# Side-chain replacements in an antibody directed at a 4Fe-4S binding protein

The target was a 4Fe-4S binding protein from the Terrabacteria group, or possibly one domain of it. Its site combined helical residues, including A14, W17, E18, V52 and V53, with loop residues such as T11, C12, P26, E47 and P55. The binder was an antibody Fv, numbered sequentially along each chain.

Target sequence: MSASISDACITCGACVWECPNGAIVPGDPRPVVTAGRCTECYGFFGESQCVVVCPANAIDIALEPVEELAHRFSGLYPGRAPQDTWIWRRTAPAEPG

Starting heavy and light chains: VH: QVQLVQSGAEVKKPGSSVKVSCKASGGSISIDVISWVRQAPGQGLEWMGWIIPGNGRTNYAQKFQGRVIITADESSNTAYMELNSLKSEDTAVYYCAKIDLSPYSYDDYVGNLRLDIWGQGTMVTVSS VL: DIVLTQTPLSLPVSLGDQASISCRSSQSLVYGNYPALLHWYLQKPGQSPKLLIYKVSNRASGVPDRFSGSGSGTDFTLKISRVEAEDLGVYFCSQTQRGFRTTFGAGTKLELK

The two are predicted to dock like this:
Amino acid sequence: MSASISDACITCGACVWECPNGAIVPGDPRPVVTAGRCTECYGFFGESQCVVVCPANAIDIALEPVEELAHRFSGLYPGRAPQDTWIWRRTAPAEPG
Amino acid sequence: QVQLVQSGAEVKKPGSSVKVSCKASGGSISIDVISWVRQAPGQGLEWMGWIIPGNGRTNYAQKFQGRVIITADESSNTAYMELNSLKSEDTAVYYCAKIDLSPYSYDDYVGNLRLDIWGQGTMVTVSS
Amino acid sequence: DIVLTQTPLSLPVSLGDQASISCRSSQSLVYGNYPALLHWYLQKPGQSPKLLIYKVSNRASGVPDRFSGSGSGTDFTLKISRVEAEDLGVYFCSQTQRGFRTTFGAGTKLELK
């Protein structure tokens, strides 16, 4: 599971809405991440959008190998080409495709 | 409940800059999303961008990218919007507004994500 | 960006009339598994916008039940069953996309005939 949500969470639901994979669902005491659906936004955005929008900084990403995330994306969206992969995890040196 | 109070009206010359403040009371802006929206006289509402003070992230509408700088000072509980290279068409009322981040419930489990609380507006007039 | 088209832009009424305002989006507002973040605001002269309806059909606190919202997909409607003087002003629909990116309709001015 790539993302985890700490007890700093204020239960605002912003991350639920922002997740492009539907990986975050409302829960008690806080939203729950669905392990098989989180790609760390691989295929959609350059970085995890749930972290970007969390006002309480309650979300941590346990990085997984890109190969596993790309495989997960392909399983979730058969036949769909991933987007924005050239800038994904953009803190690393740029790599040719 | 959070209340947003903005700085007073300003008259500016073309080519100059303006910085409008938005001070919150009744709660900390550190866990808010503060949006800026403007309205030219007799016209509709135009979203400019937002800041999340708690993580320092901003997002700007493409029309204003490169001219707008949105900042926040958590110690004074104040957000700021600075608009540079002013033109006469920038004459407008500038609002700050807070996105509703109230805890979700069974009836509202995605949250609300709407501009719930608005400042009173700041008139900025750009004229030579 | 998602364009919201409101009709009519001006709606003259007499007090006690029904009023109906349309908001049409350039794209379907269904995102993932969650309902549309389509909202309605009323702005009275000299005032900030005030939230009336959120997520298509939910009335904000203190909003009378003569206001109702409906719609789905690309077509949304705000109805006022009996217009009162305090209802006059400009009505805006809005939508929120991922990234908290917001767009507004051009507004509908509700005014006395």
């Amino acid at each position: 599971m790539s993302a985890s949500i700490s007890d700093a969470c204020i239960t605002c639901g912003a991350c639920v809405w922002e997740c492009p994979n539907g990986a975050i669902v409302p829960g008690d005491p806080r939203p729950v991440v669905t392990a098989g659906r989180c790609t760390e936004c691989y295929g959609f955005f350059g970085e995890s959008q749930c972290v970007v929008v969390c006002p309480a900084n309650a979300i941590d990403i346990a990085l997984e190998p890109v190969e596993e995330l790309a495989h997960r994306f392909s399983g979730l969206y058969p036949g769909r080409a991933p987007q924005d992969t050239w800038i994904w995890r953009r803190t690393a040196p740029a790599e040719p495709g | 409940q959070v209340q947003l109070v903005q700085s007073g009206a300003e008259v500016k010359k073309p080519g100059s800059s303006v910085k409008v403040s938005c001070k919150a009371s009744g709660g900390s802006i550190s866990i808010d999303v503060i949006s800026w929206v403007r309205q030219a006289p007799g016209q509709g509402l135009e979203w400019m961008g937002w800041i999340i003070p708690g993580n320092g992230r901003t997002n700007y509408a493409q029309k204003f990218q490169g001219r707008v700088i949105i900042t926040a000072d958590e110690s004074s509980n104040t957000a700021y919007m600075e608009l540079n290279s002013l033109k006469s068409e920038d004459t407008a009322v500038y609002y700050c507004a807070k996105i509703d981040l109230s805890p979700y419930s069974y009836d509202d489990y995605v949250g609300n994500l709407r501009l719930d609380i608005w400042g009173q507006g700041t008139m900025v007039t750009v004229s030579s | 960006d998602i364009v919201l088209t409101q009709t009519p832009l001006s709606l003259p009424v007499s007090l006690g009339d029904q009023a109906s305002i349309s908001c049409r989006s350039s794209q379907s507002l269904v995102y993932g598994n969650y309902p549309a973040l389509l909202h309605w605001y009323l702005q009275k002269p000299g005032q900030s916008p005030k939230l009336l309806i959120y997520k298509v059909s939910n009335r904000a606190s203190g909003v009378p039940d003569r206001f109702s919202g409906s719609g789905s997909g690309t077509d949304f409607t705000l109805k006022i069953s009996r217009v009162e003087a305090e209802d006059l002003g400009v009505y805006f629909c809005s939508q929120t996309q991922r990234g908290f990116r917001t767009t507004f309709g051009a507004g509908t001015k509700l005014e006395l005939k």

Initially, heavy CDR-H2 lay against target V52, V53 and P55, CDR-H3 reached the loops around target T11 and P26, and both chains surrounded target W17. All structures and changes in binding described here came from computation, not experiment.

## 1. Heavy N55Y/Y104D

Heavy N55Y/Y104D was predicted to diminish binding greatly, and the variant could not be placed reliably. Heavy N55 had hydrogen-bonded to the backbone of target V52. Heavy Y104 had rested against target T11, G13, P26 and P31, with hydrogen bonds to the T11 and G27 backbones. A short, charged aspartate probably could not cover that surface, although either replacement might have been responsible.

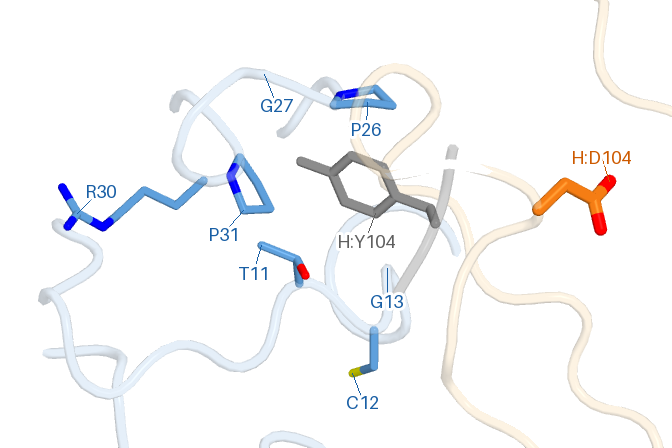
Heavy Y104D overlaid on the earlier pose near target T11, G13, P26 and P31, with the old side chain gray, the new one orange and target residues blue. Dashes in these pictures mark polar contacts in a single prediction; some don't hold up in repeat predictions, and the text doesn't count them.

## 2. Heavy S102T with light Y31I

Predicted binding was essentially unchanged by heavy S102T with light Y31I. Threonine, like serine, only grazed target T11 and C12. Light I31 still lay against target W17, suggesting that an aliphatic side chain could serve there, although light Y34 lost contact with that tryptophan. The starting design was retained.

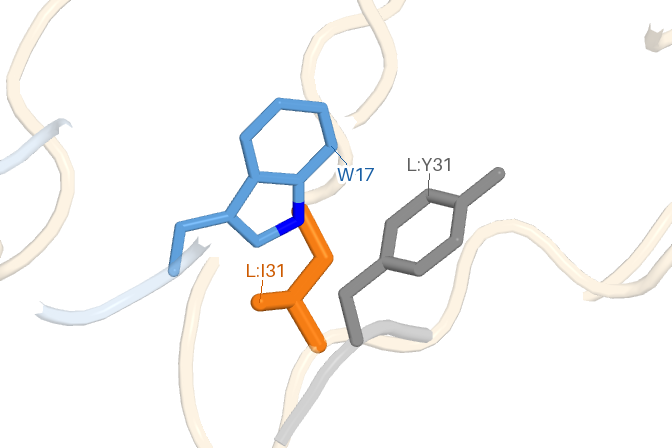
Light Y31I beside target W17, with the old binder overlaid on the new pose.

## 3. Heavy I31E/D32E

Heavy I31E/D32E left predicted binding about where it was. In CDR-H1, heavy I31 had only brushed target P55, and D32 had no persistent partner. Neither glutamate engaged the target, so the rim apparently tolerated their charge. Light R98 gained contact with target P20, but the pair was not kept.

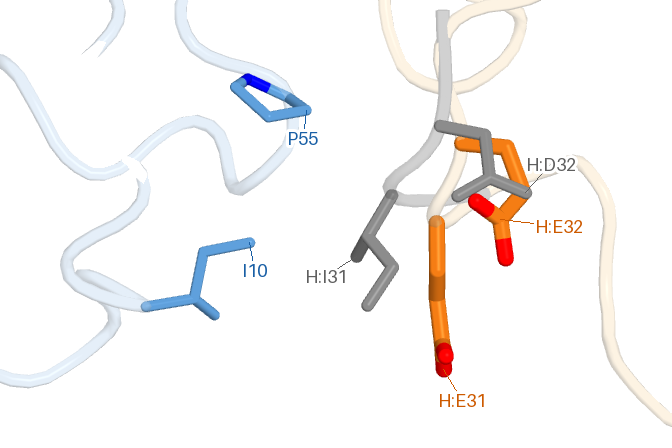
Heavy I31E/D32E, shown with target I10 and P55.

## 4. Heavy G54I/L113I

Heavy G54I/L113I was predicted to diminish binding. Heavy I54 reached target P55, where glycine had merely skirted target N57, and heavy Y104 and Y106 gained loop contacts. However, heavy I113 gave up leucine's hold on target A14 and W17, and light R98 lost its hydrogen bond to the W17 backbone. Isoleucine branches closer to the main chain, which may have kept it from reaching the helix.

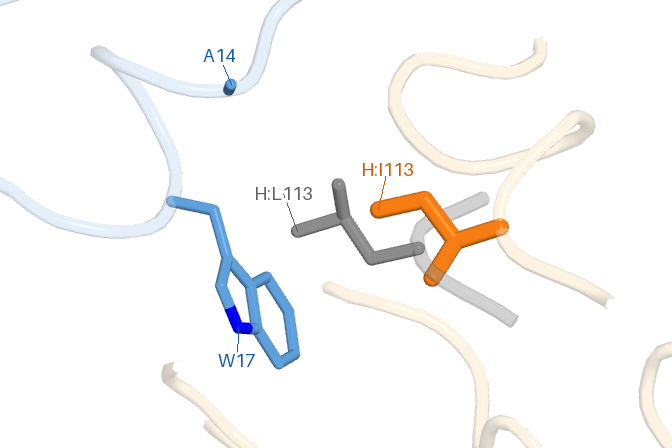
Heavy L113I with target A14 and W17.

## 5. Heavy R57V with light R98Y

A steep fall in predicted binding followed heavy R57V with light R98Y, and no dependable pose emerged. Heavy R57 had formed a salt bridge with target E47 and leaned on V52. Light R98 had lain along target W17 and E18, hydrogen-bonding to the W17 backbone. Removing both positive charges near target glutamates might have been costly, but their contributions could not be separated.

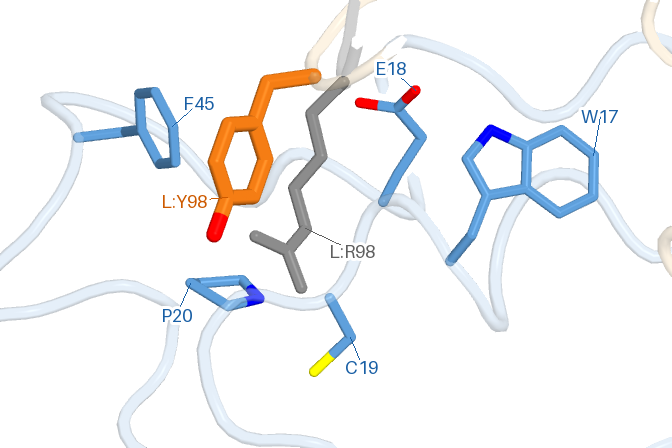
Light R98Y near target W17, E18 and P20.

## 6. Light R98F/G99D

Light R98F/G99D was also predicted to diminish binding sharply, leaving the complex's arrangement uncertain. Phenylalanine could not supply arginine's side-chain hydrogen bonding. The backbone of light G99 had bonded to target E18, so an aspartate there may have been repelled by that glutamate.

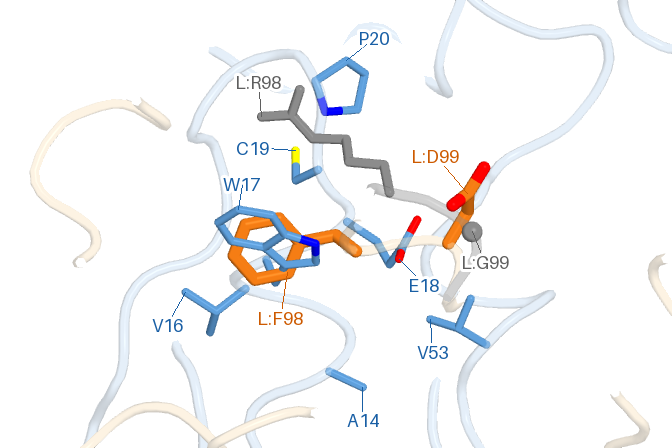
Light R98F/G99D overlaid on the earlier pose near target W17 and E18.

## 7. Heavy G54N/L113F

Heavy G54N/L113F was predicted to boost binding and became the best design so far. Heavy N54 hydrogen-bonded to the backbones of target P55 and A56, which glycine had not done. Heavy F113 kept leucine's contacts with target A14 and W17 and extended to C12, while light Y34 slipped off W17. Unlike step 4, this pairing plausibly matched a polar group to exposed backbone and a broad ring to a hydrophobic surface, though neither was tested alone.

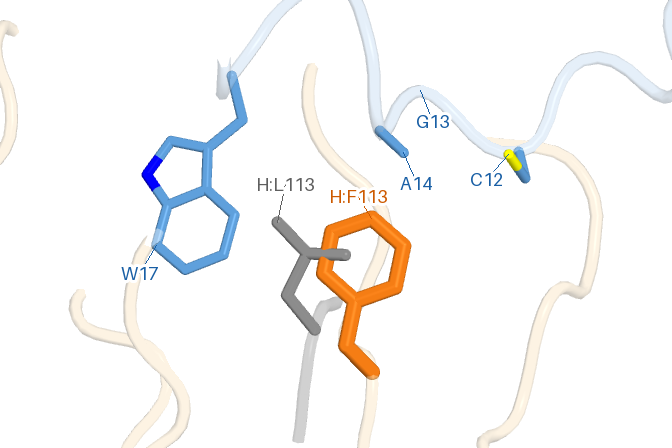
Heavy L113F beside target C12, A14 and W17.

## 8. Light R98G/F100I

With light R98G/F100I, predicted binding dropped far below the best design so far, and the pose could not be trusted. Glycine removed the side chain that had met target W17 and E18, while isoleucine replaced the ring lying on target A14 and V53. Lost packing and a looser CDR-L3 were both possible causes.

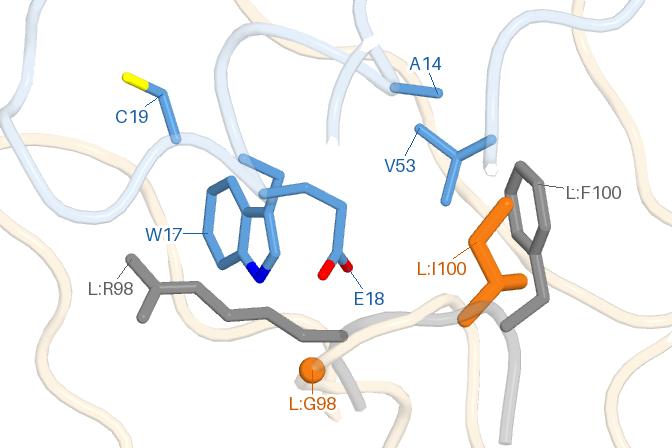
Light R98G/F100I with target A14, W17, E18 and V53.

## 9. Heavy L101D/P103R

Heavy L101D/P103R was predicted to diminish binding severely. Leucine had covered target C12 and P55, a nonpolar patch that aspartate failed to engage. Heavy R103 reached target I10 and bonded to the C9 backbone, going beyond proline's faint contacts. Yet neighbouring heavy Y104 lost its backbone bond to target T11 and its packing against T11 and G13, suggesting that proline had helped shape the loop.

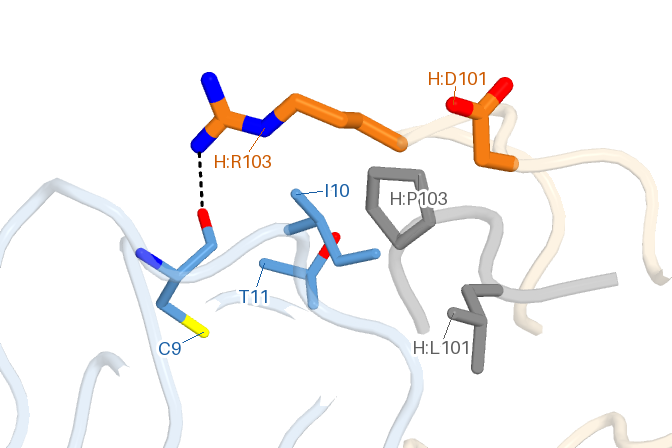
Heavy P103R/L101D near target C9, I10 and T11, with the old binder overlaid on the new pose.

## 10. Heavy L101V/S102Y

Predicted binding diminished with heavy L101V/S102Y. The shorter valine retained target P55 but no longer reached C12. Heavy Y102, despite its bulk, skimmed target T11 and C12 just as serine had. Lost reach at heavy 101 was a plausible cause, although a cost from the tyrosine could not be excluded.

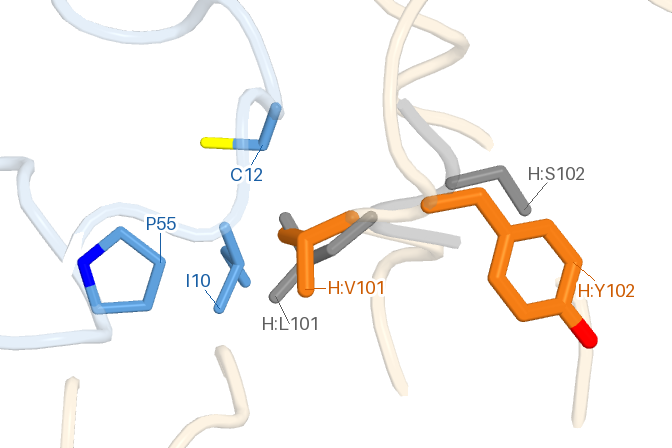
Heavy L101V/S102Y with target I10, C12 and P55.

## 11. Heavy R57T/L101F

The pair heavy R57T/L101F was likewise predicted to diminish binding. Threonine stayed against target V52 but lost the salt bridge to E47. Heavy F101 added target A14 to leucine's C12 and P55 contacts, and light F100 gained target E18. The extra packing did not compensate, either because the salt bridge mattered or because the ring fitted less comfortably.

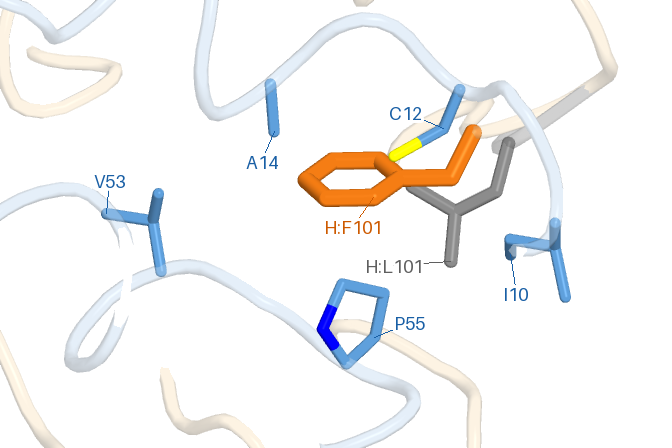
Heavy L101F among target C12, A14 and P55.

## 12. Heavy R57H/Y109V

Heavy R57H/Y109V made no appreciable difference to predicted binding and was not adopted. Histidine preserved contact with target V52, and valine took over tyrosine's contact with target P26. The salt bridge to target E47 disappeared again, so it seemed dispensable here, and its loss alone was a doubtful explanation for steps 5 and 11.

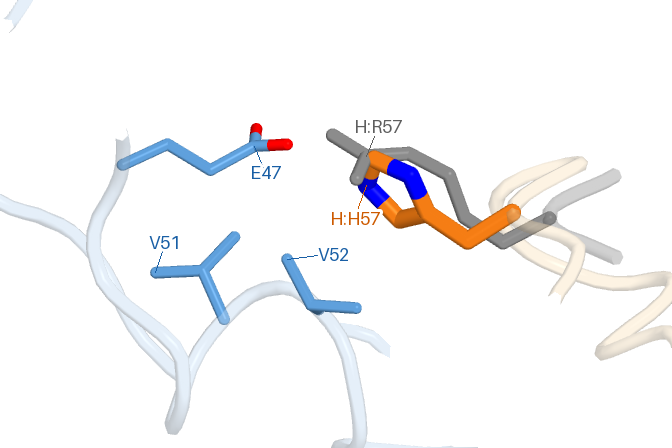
Heavy R57H near target E47 and V52.

## 13. Heavy N54T/P103N

A large loss of binding was predicted for heavy N54T/P103N. Threonine kept the hydrogen bond to the target P55 backbone but not that to A56. Heavy N103 gained a bond to target T11, while heavy Y104 lost contact with target G13, as in step 9. These modest shifts did not fully explain the decline, though they again hinted at a structural role for proline.

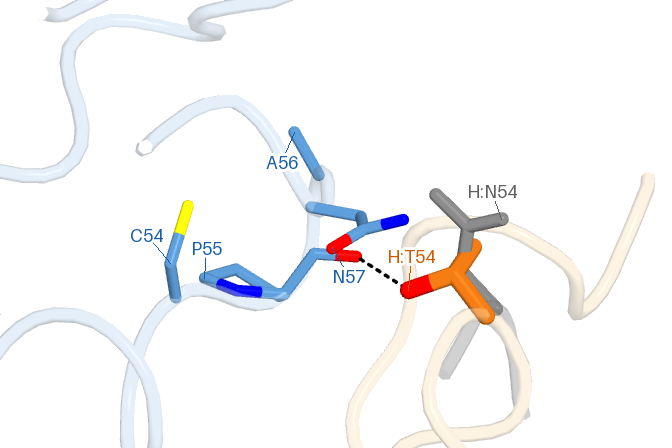
Heavy N54T beside target P55 and A56.

## 14. Light Q97G/G99L

Light Q97G/G99L was predicted to boost binding and was carried forward. Light 97 remained marginal to the interface. Light L99 preserved the backbone bond to target E18 and added packing against V52, probably filling space that glycine had left empty. Elsewhere, heavy I31 met target A56, and light Y34 regained target W17 as light R98 ceased to rest on it. The gain belonged to the pair.

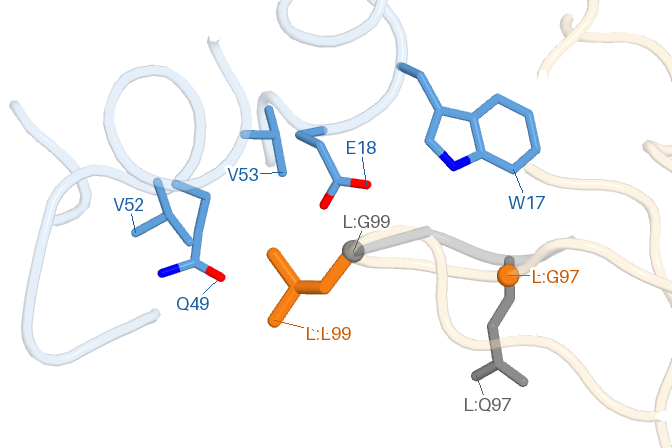
Light G99L/Q97G with target W17, E18, Q49 and V52.

## 15. Light Y34F/F100Y

A further boost in binding was predicted for light Y34F/F100Y, making it the best design so far. Light F34 lay against target V16 and W17 as tyrosine had, apparently without needing a hydroxyl. Light Y100 retained target A14 and V53 and added a hydrogen bond to the V53 backbone. That bond offered a plausible, unisolated explanation, even as heavy F113 lost contact with target C12.

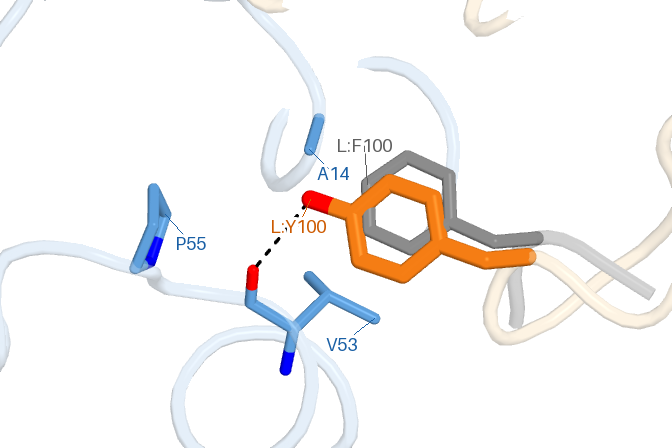
Light F100Y near target A14, V53 and P55.

## 16. Heavy I52S with light L99F

Heavy I52S with light L99F was predicted to diminish binding markedly. Isoleucine had covered target V53 and P55, whereas serine only grazed C54 and P55. Light F99 kept its backbone bond to target E18 and its contact with Q49, but exchanged V52 for packing against E18 and F45. New bonds from heavy N55 and light R98 to the target backbone evidently did not offset the hydrophobic contacts lost around target V52 and V53.

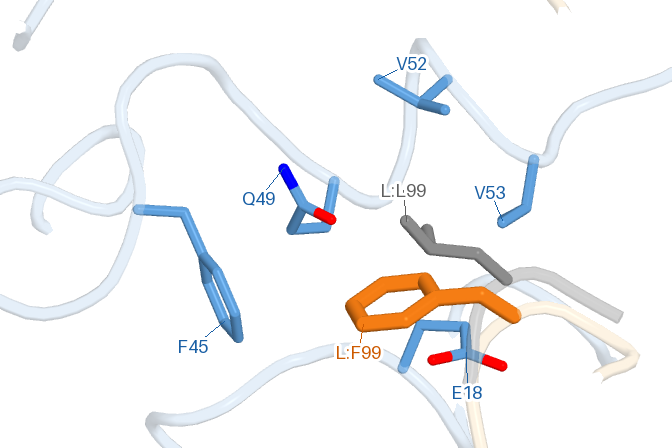
Light L99F among target E18, F45, Q49 and V52.

## The resulting design

The best design overall came from step 15 and combined heavy G54N/L113F with light Y34F/Q97G/G99L/F100Y. It was predicted to bind far better than the starting antibody, with a confidently modelled interface.

Final heavy and light chains: VH: QVQLVQSGAEVKKPGSSVKVSCKASGGSISIDVISWVRQAPGQGLEWMGWIIPNNGRTNYAQKFQGRVIITADESSNTAYMELNSLKSEDTAVYYCAKIDLSPYSYDDYVGNFRLDIWGQGTMVTVSS VL: DIVLTQTPLSLPVSLGDQASISCRSSQSLVYGNFPALLHWYLQKPGQSPKLLIYKVSNRASGVPDRFSGSGSGTDFTLKISRVEAEDLGVYFCSQTGRLYRTTFGAGTKLELK

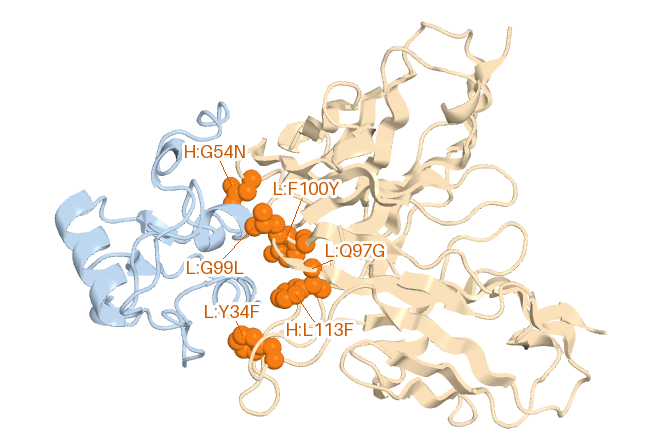
The final complex, with the target pale blue, the binder pale orange and side chains differing from the start as orange spheres.

## What the target asked of a binder

The predictions favored hydrophobic coverage supported by hydrogen bonds to the target backbone, although paired replacements left individual contributions uncertain. Target W17 was enclosed by heavy V110 and light Y31, F34 and L37, with heavy F113 on nearby A14. Heavy I52, heavy L101 and light L99 supplied suitably sized aliphatic groups around target C12, V52, V53 and P55. Heavy N54 and light Y100 offered polar groups to the backbones of target P55 and V53, while heavy Y104 spanned the loops at target T11 and P26.

The predictions also favored keeping heavy P103 and light R98, since every variant replacing either fared far worse, even though R98 had no steady contact in the final model. Heavy 31, 32, 57, 102 and 109 and light 31 each tolerated some change. The replacements to avoid, on this evidence, were aspartate at heavy 101, heavy 104 or light 99, shortened hydrophobic side chains at heavy 52 or 101, and isoleucine at heavy 113 or light 100. New contacts seemed to help most when existing packing and loop shape were preserved.